# Designing a minibinder against a Brumimicrobium T9SS domain protein

A leucine sits in a loop of the T9SS C-terminal target domain-containing protein from Brumimicrobium aurantiacum, offering a greasy handhold between an aspartate and a glutamine. That loop and the neighboring strands formed the site for a 94-residue minibinder. Every structure and binding effect described here was computed, not measured.

Target: MTSSGICYPNPASNAHILVVNGFEQKKLIVELFDLQGRRLETIYNGVADKKQTFEINVSHLNSGMYFYSVKSEGIHKSIRFIKQ

Starting binder: DEFVDKFSNKALNKAALILLKKSKKEVIEIKKEIKKNLKKEDLEEYGESVDDIIDLIAKPEEEKSYKSGFGMGESGAIVLAFYYLYLKKKGLLN

Predicted complex (target, then binder):
Amino acid sequence: MTSSGICYPNPASNAHILVVNGFEQKKLIVELFDLQGRRLETIYNGVADKKQTFEINVSHLNSGMYFYSVKSEGIHKSIRFIKQ
Amino acid sequence: DEFVDKFSNKALNKAALILLKKSKKEVIEIKKEIKKNLKKEDLEEYGESVDDIIDLIAKPEEEKSYKSGFGMGESGAIVLAFYYLYLKKKGLLN
């Protein structure tokens, strides 16, 4: 089973859900970035469960494109979303 | 870092929005054109990142895995700045 990540709805208005799979028992770091490469928030930093589901409020973000950076033990994935 | 700081969030979002409207064939050409316009040093460091990051921005349903040591935020910003400069040079922003 490979790792995966998805967020929805995308585009997002006030909130959305980020689901991260495949990192059970591994260190997991999830961070929110803007297009200038600035880390806006740390969503998670700890040991992952089998399936990680994050309910994230994004009402404070300006409209535009953003990324979640998902890092674990040599794996790095990015998940794009658009804030309306 | 200092390079990316020269580009506002608004400017980089403008470049990203233009990229979103491109077809698969156009995205392939854009990746080639960006790399063609890079200095040798930048091409060596970011060439692979151009392909991955442009695809990520243009095609969100296709997840990308990157090698350890590259932060998508940093690489994404740098590549998008290269794309913005390309657009400006070609007169596609004005």

At the start, the binder's Leu12, Asn13 and Leu80 surrounded that leucine, the target's Leu35. The binder's Ala16, Leu20 and Ile57 covered the target's Met65, while a long binder loop ran along the target strand carrying His76 and Ser78. Each variant was made from the best design so far, called the parent, and compared with it.

1. Changing methionine 72 to tyrosine had a positive predicted effect. In the binder's long loop, the methionine had rested against the target's Phe67 and Ser78. The tyrosine kept the Phe67 contact, reached the target's Leu35 and hydrogen-bonded to that leucine's backbone. A broad ring probably suited these hydrophobic neighbors better than a thin, flexible chain. This variant became the parent.

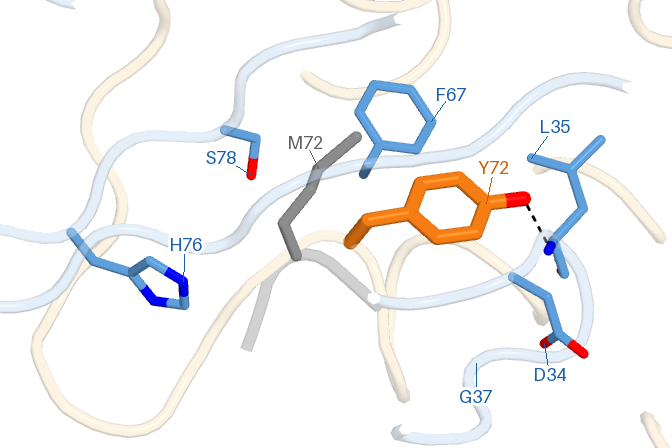
Methionine 72 (old, gray) to tyrosine (new, orange), with the target's Leu35, Phe67 and Ser78 in blue. The close-ups each come from a single predicted structure, whose polar contacts are dashed; the text goes by what most predictions agree on, which may be fewer bonds.

2. Serine 65 to glutamate was computed to be neutral. The loop serine had grazed the target's Ile75, His76 and Lys77, and the glutamate only brushed Ile75 and Lys77. Its negative charge found no salt bridge with the lysine, and the parent stayed.

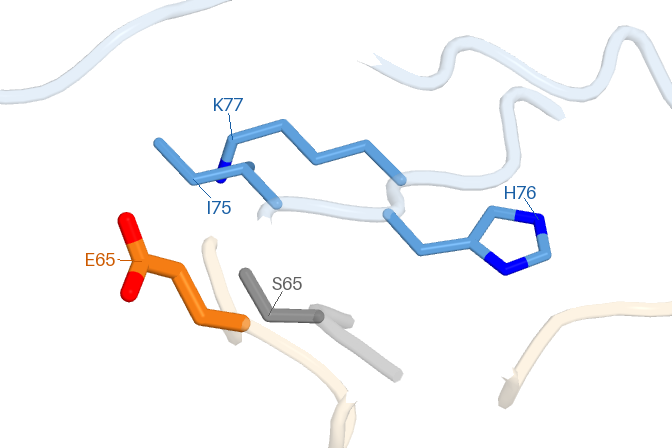
Serine 65 to glutamate, near the target's Ile75, His76 and Lys77.

3. Leucine 12 to threonine was expected to hurt badly. From helix 2, the leucine had lain against both Leu35 and Gln36 of the target, whereas threonine reached only Leu35. The shorter, more polar side chain probably left this loop poorly covered, so Leu12 was retained.

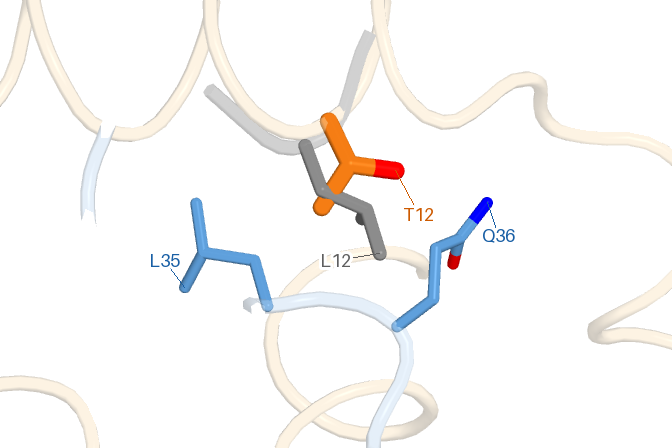
Leucine 12 to threonine, beside the target's Leu35 and Gln36.

4. With glycine 71 changed to leucine, the design was inferior by the score. The glycine had sat lightly against the target's His76 and Ser78. Leucine made firmer contact with His76, but the binder's Glu63 lost its hydrogen bond to the backbone of the target's Gly5. The added bulk may have shifted the binder loop, and it was not kept.

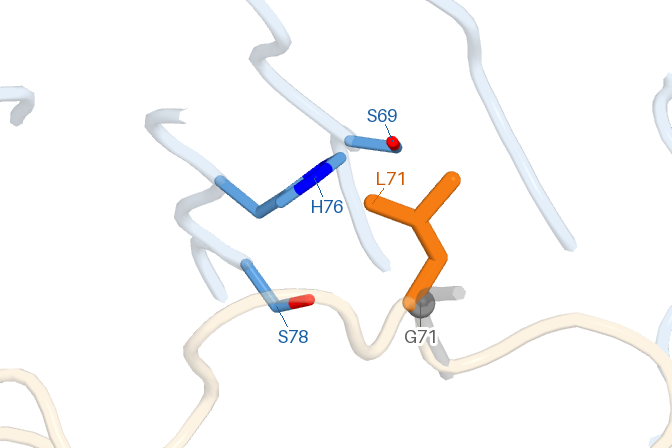
Glycine 71 to leucine, with the target's Ser69, His76 and Ser78.

5. Leucine 17 to phenylalanine was computed to be favorable. The leucine, in helix 2, had made no consistent contact with the target, but the ring reached the target's Gly64 and Ile82. Glycine leaves room for a flat ring and isoleucine offers a nonpolar partner, so the gain plausibly came from extra buried surface. This became the new parent.

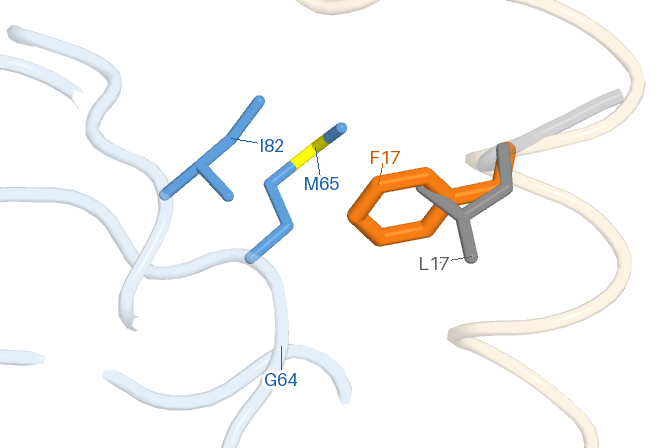
Leucine 17 to phenylalanine, with the target's Gly64, Met65 and Ile82.

6. Aspartate 1 to serine, asparagine 9 to leucine and tyrosine 66 to phenylalanine together gave a design superior by the score. Position 1 had no lasting target contact either way. In helix 2, Asn9 had met only the target's Gln36, while Leu9 spanned Asp34, Leu35 and Gln36. Loop residue 66 traded a backbone hydrogen bond with the target's His76 for packing against Ser4, Gly5, Lys77 and Ile79, and the binder's Glu63 let go of Ser4 and Gly5. More nonpolar contact may explain the gain, though no single substitution could be credited. All three were carried forward.

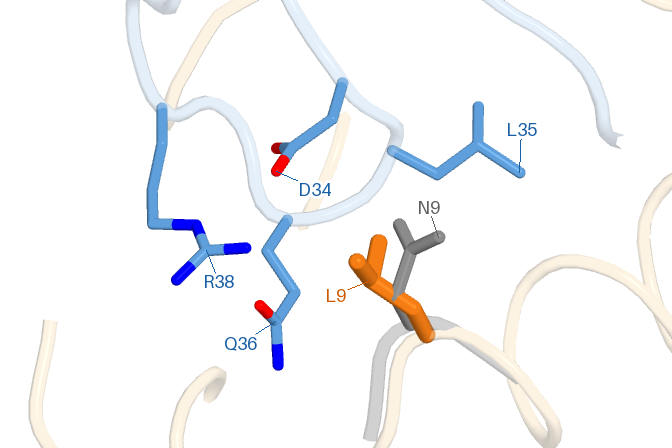
Asparagine 9 to leucine, with the target's Asp34, Leu35, Gln36 and Arg38.

7. Lysine 67 to glutamate made no appreciable predicted difference. The lysine had skimmed the target's His76 and Lys77, and the glutamate skimmed Ser3 and Lys77. This loop position was apparently too loosely engaged for a charge reversal to matter, and the parent was unchanged.

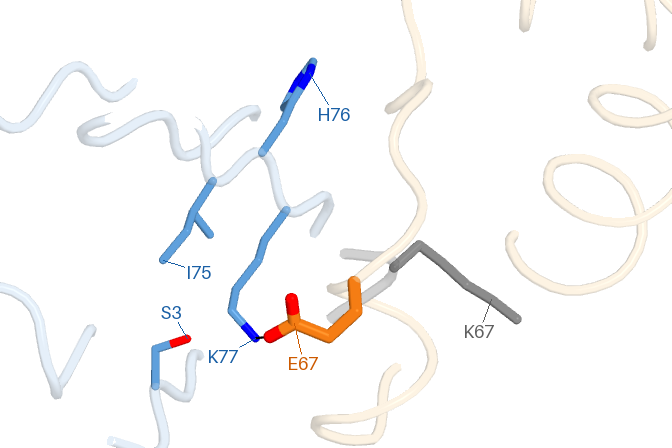
Lysine 67 to glutamate, near the target's Ser3, His76 and Lys77.

8. For asparagine 13 to aspartate, the predicted effect was strongly negative. The helix 2 asparagine had nestled against the target's Leu35 and hydrogen-bonded to the backbone of Met65. The variant could not be docked reliably, so its contacts were unknown. Aspartate lacks the amide's hydrogen-bond donor and would put a charge beside a hydrophobic patch, either of which could explain the loss. Asn13 stayed.

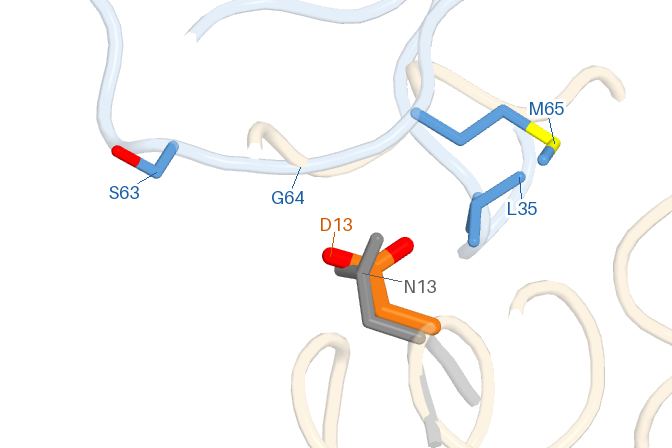
Asparagine 13 to aspartate, overlaid on the parent's pose by the target's Leu35, Gly64 and Met65.

9. Alanine 77 to leucine was computed to be highly unfavorable and was dropped. Both side chains touched the target's Gln36 from helix 5, and the binder's Glu63 even regained contact with the target's Ser4. The contacts did not explain the result, although a space sized for a methyl group may have been crowded.

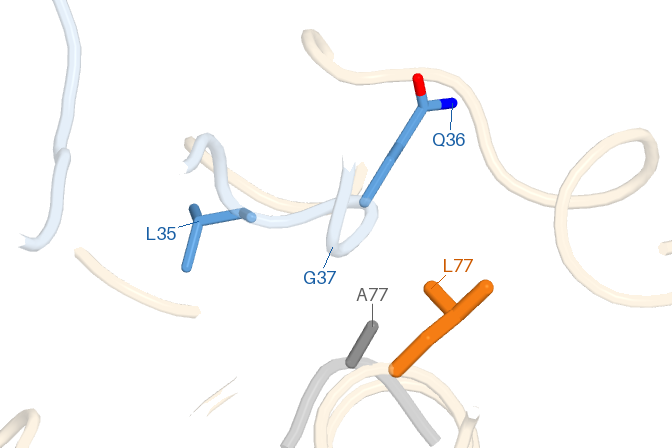
Alanine 77 to leucine, beside the target's Leu35, Gln36 and Gly37.

10. Lysine 67 to histidine left the design level with the parent by the score. The lysine's faint contacts with the target's His76 and Lys77 disappeared, and histidine made no steady ones of its own. Again the position seemed to contribute little, and the lysine remained.

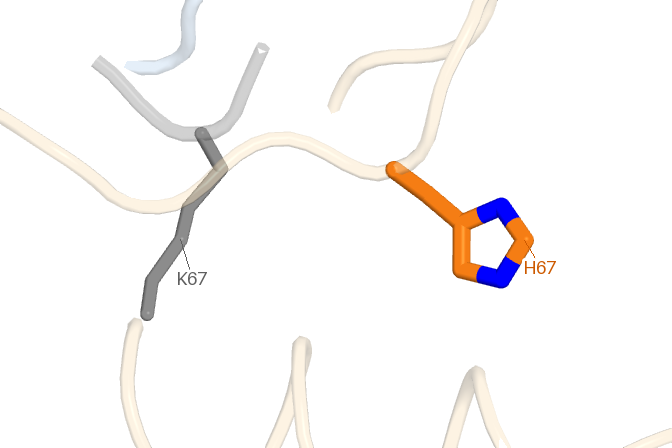
Lysine 67 to histidine, with the parent overlaid on the variant's pose and no target residue close enough to show.

11. Phenylalanine 66 to valine, lysine 67 to arginine and tyrosine 72 to tryptophan were jointly computed to be neutral. Val66 gave up the ring's packing and, like Arg67, merely grazed the target's His76. Trp72 kept the target's Leu35 and Phe67 and a backbone hydrogen bond to Ser78, added Phe33, and bonded to the backbone of Asp34 instead of Leu35. Gains and losses may have canceled, or all may have been small. None was adopted.

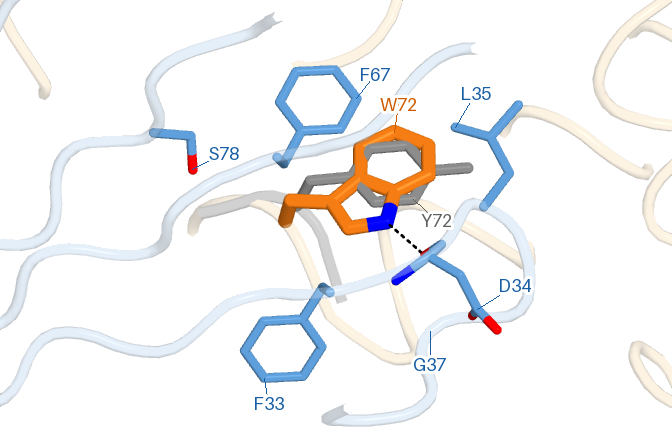
Tyrosine 72 to tryptophan, among the target's Phe33, Asp34, Leu35, Phe67 and Ser78.

12. Lysine 64 to arginine was expected to hurt severely. The loop lysine had made only glancing contact with the target's Ser4, yet the variant had no trustworthy binding pose. The charge was conserved, and the contacts offered no explanation. The parent stood.

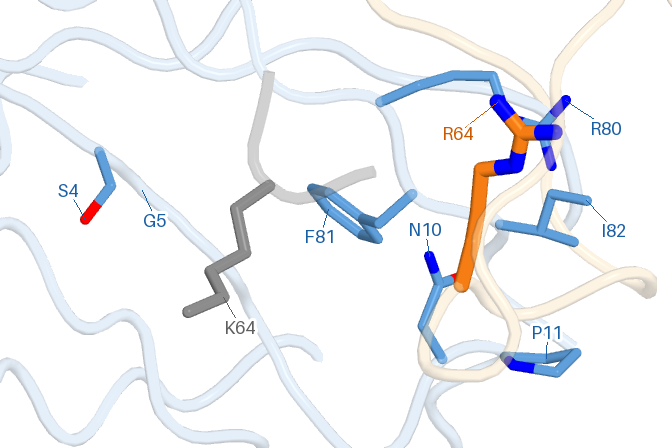
Lysine 64 to arginine, placed on the parent's pose near the target's Ser4, Gly5, Asn10 and Arg80.

13. Serine 65 to histidine came out far inferior by the score and was set aside. Ser65 had no stable target contact in this parent, and the variant's placement was too uncertain to interpret. Glutamate had been tolerated here in an earlier parent, so size alone was an unconvincing cause.

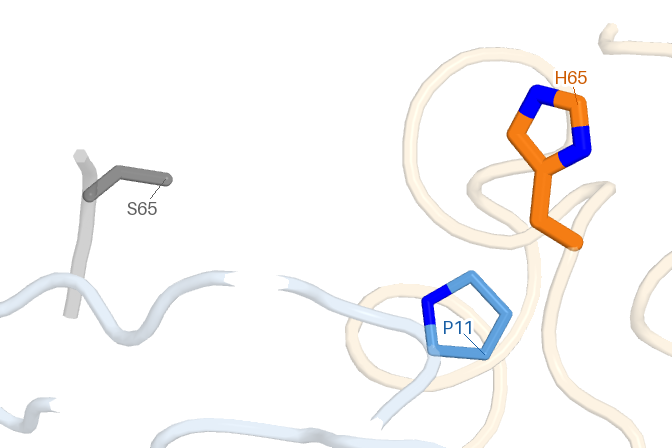
Serine 65 to histidine, superimposed on the parent's pose near the target's Pro11.

14. Phenylalanine 66 to threonine was expected neither to help nor to hurt. The ring's packing against the target's Ser4, Gly5, Lys77 and Ile79 gave way to a light touch on His76, while the binder's Gly71 gained a backbone hydrogen bond to that histidine. The loop may have compensated by resettling. Phe66 stayed, but appeared dispensable.

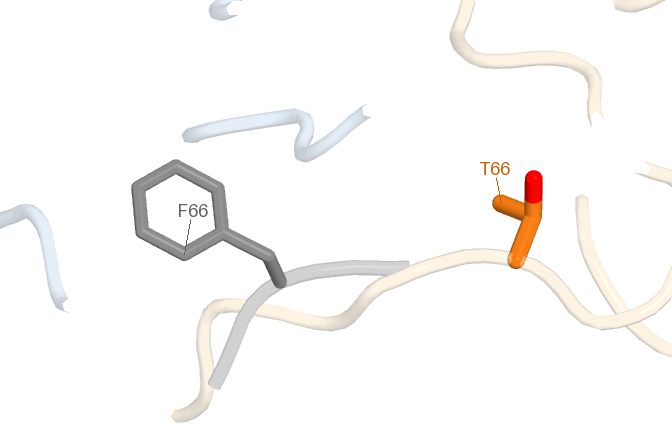
Phenylalanine 66 to threonine, with the parent overlaid on the variant's pose and no target residue near enough to draw.

15. Combining proline 60 to aspartate, lysine 64 to isoleucine and alanine 77 to lysine had a large negative predicted effect. In the parent, these residues had respectively leaned on the target's Arg80, brushed Ser4 and touched Gln36. No dependable pose emerged for the variant, which was discarded. Positions 64 and 77 had each been sensitive alone, but the blame could not be apportioned.

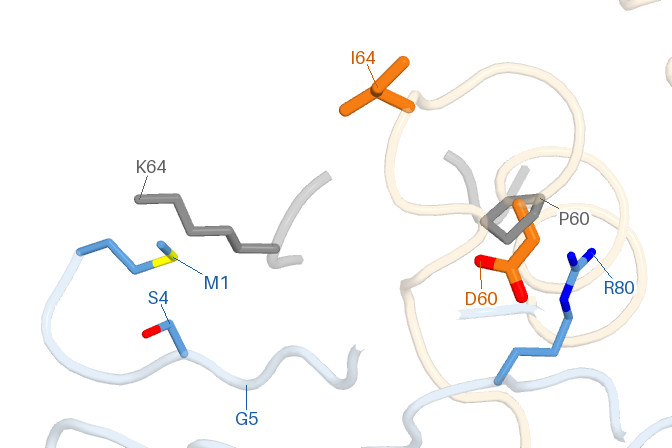
Lysine 64 to isoleucine and proline 60 to aspartate, laid onto the parent's pose with the target's Ser4, Gly5 and Arg80.

16. The predicted effect of serine 8 to proline was negligible. Both residues only skimmed the target's Gln36 from the loop before helix 2. That loop seemed to accommodate proline's rigid backbone without profiting from it, so the serine remained.

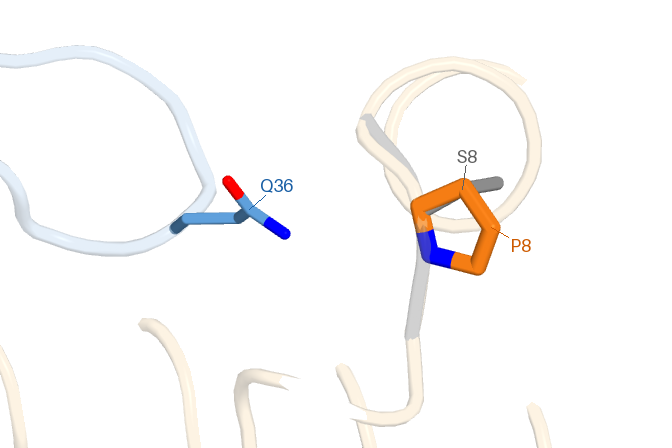
Serine 8 to proline, next to the target's Gln36.

17. Leucine 9 to aspartate, serine 68 to glutamate and glycine 71 to leucine were together computed to be very unfavorable. Asp9 replaced packing across the target's Asp34, Leu35 and Gln36 with a negative charge close to Asp34. Glu68 gained contact with the target's Lys77, and Leu71 pressed against Ser69 and His76. Repulsion between the aspartates was a plausible contributor, but Leu71 had already been unfavorable alone. The parent was kept.

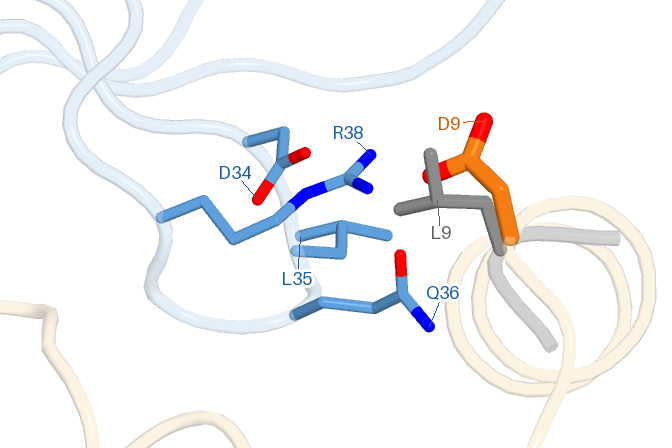
Leucine 9 to aspartate, with the target's Asp34, Leu35, Gln36 and Arg38.

18. Serine 68 to alanine scored about even with the parent and was not taken up. The serine had no persistent target contact, and alanine just reached the target's Gly74. The hydroxyl apparently did little at this edge of the interface.

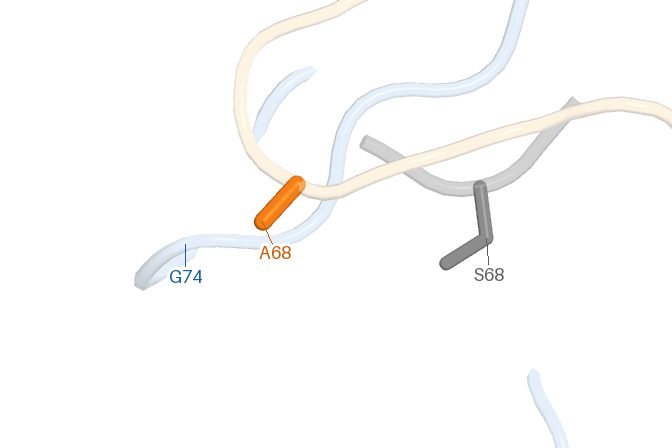
Serine 68 to alanine near the target's Gly74, with the parent overlaid on the variant's pose.

19. Tyrosine 72 to phenylalanine was computed to be neutral, leaving the parent in place. The ring still lay against the target's Leu35 and Phe67, and the backbone bond to Ser78 survived, but the hydrogen bond to Leu35 was gone. This suggested that the ring mattered more than its hydroxyl.

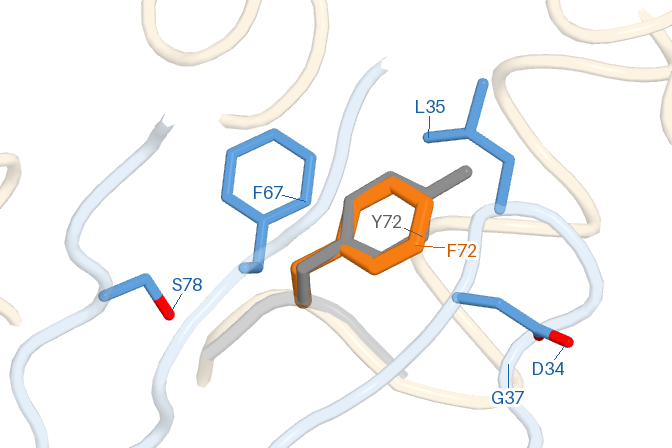
Tyrosine 72 to phenylalanine, with the target's Leu35, Phe67 and Ser78.

The best design was variant 6, carrying Ser1, Leu9, Phe17, Phe66 and Tyr72. It was far superior to the start by the score, and its interface was predicted with confidence.

Final binder: SEFVDKFSLKALNKAAFILLKKSKKEVIEIKKEIKKNLKKEDLEEYGESVDDIIDLIAKPEEEKSFKSGFGYGESGAIVLAFYYLYLKKKGLLN

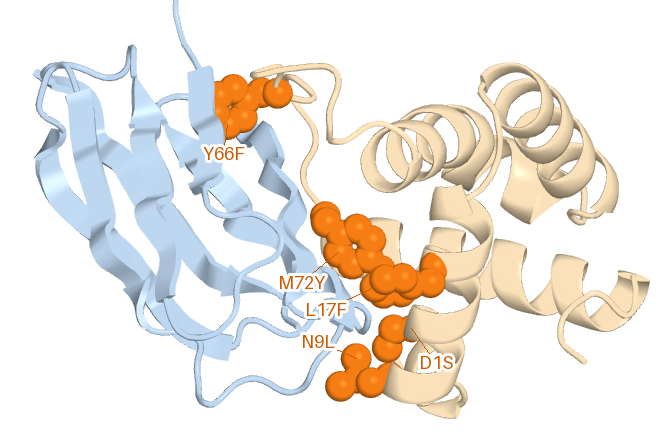
The final complex, with the target pale blue, the binder pale orange and the side chains that differ from the start as orange spheres.

Against this target, the predictions favored hydrophobic cover around Leu35 and the adjoining strands. That meant an aromatic ring at binder position 72 to bridge the target's Leu35 and Phe67, and another at 17 to reach Gly64 and Ile82. Along the target's Leu35 loop they favored the binder's Leu12, a small Ala77 and probably Leu9, with a neutral Asn13 bonding to the backbone of the target's Met65. The binder's Ala16, Leu20, Leu56, Ile57 and Leu80 supplied further packing but were never varied.

The models disfavored a negative charge at binder position 13 and probably at 9, a shorter polar side chain at 12, and added bulk at 71 or 77. Arg64 and His65 were also unfavorable, for unclear reasons. Binder positions 8, 66, 67 and 68 tolerated the single substitutions tried, with no predicted gain in binding.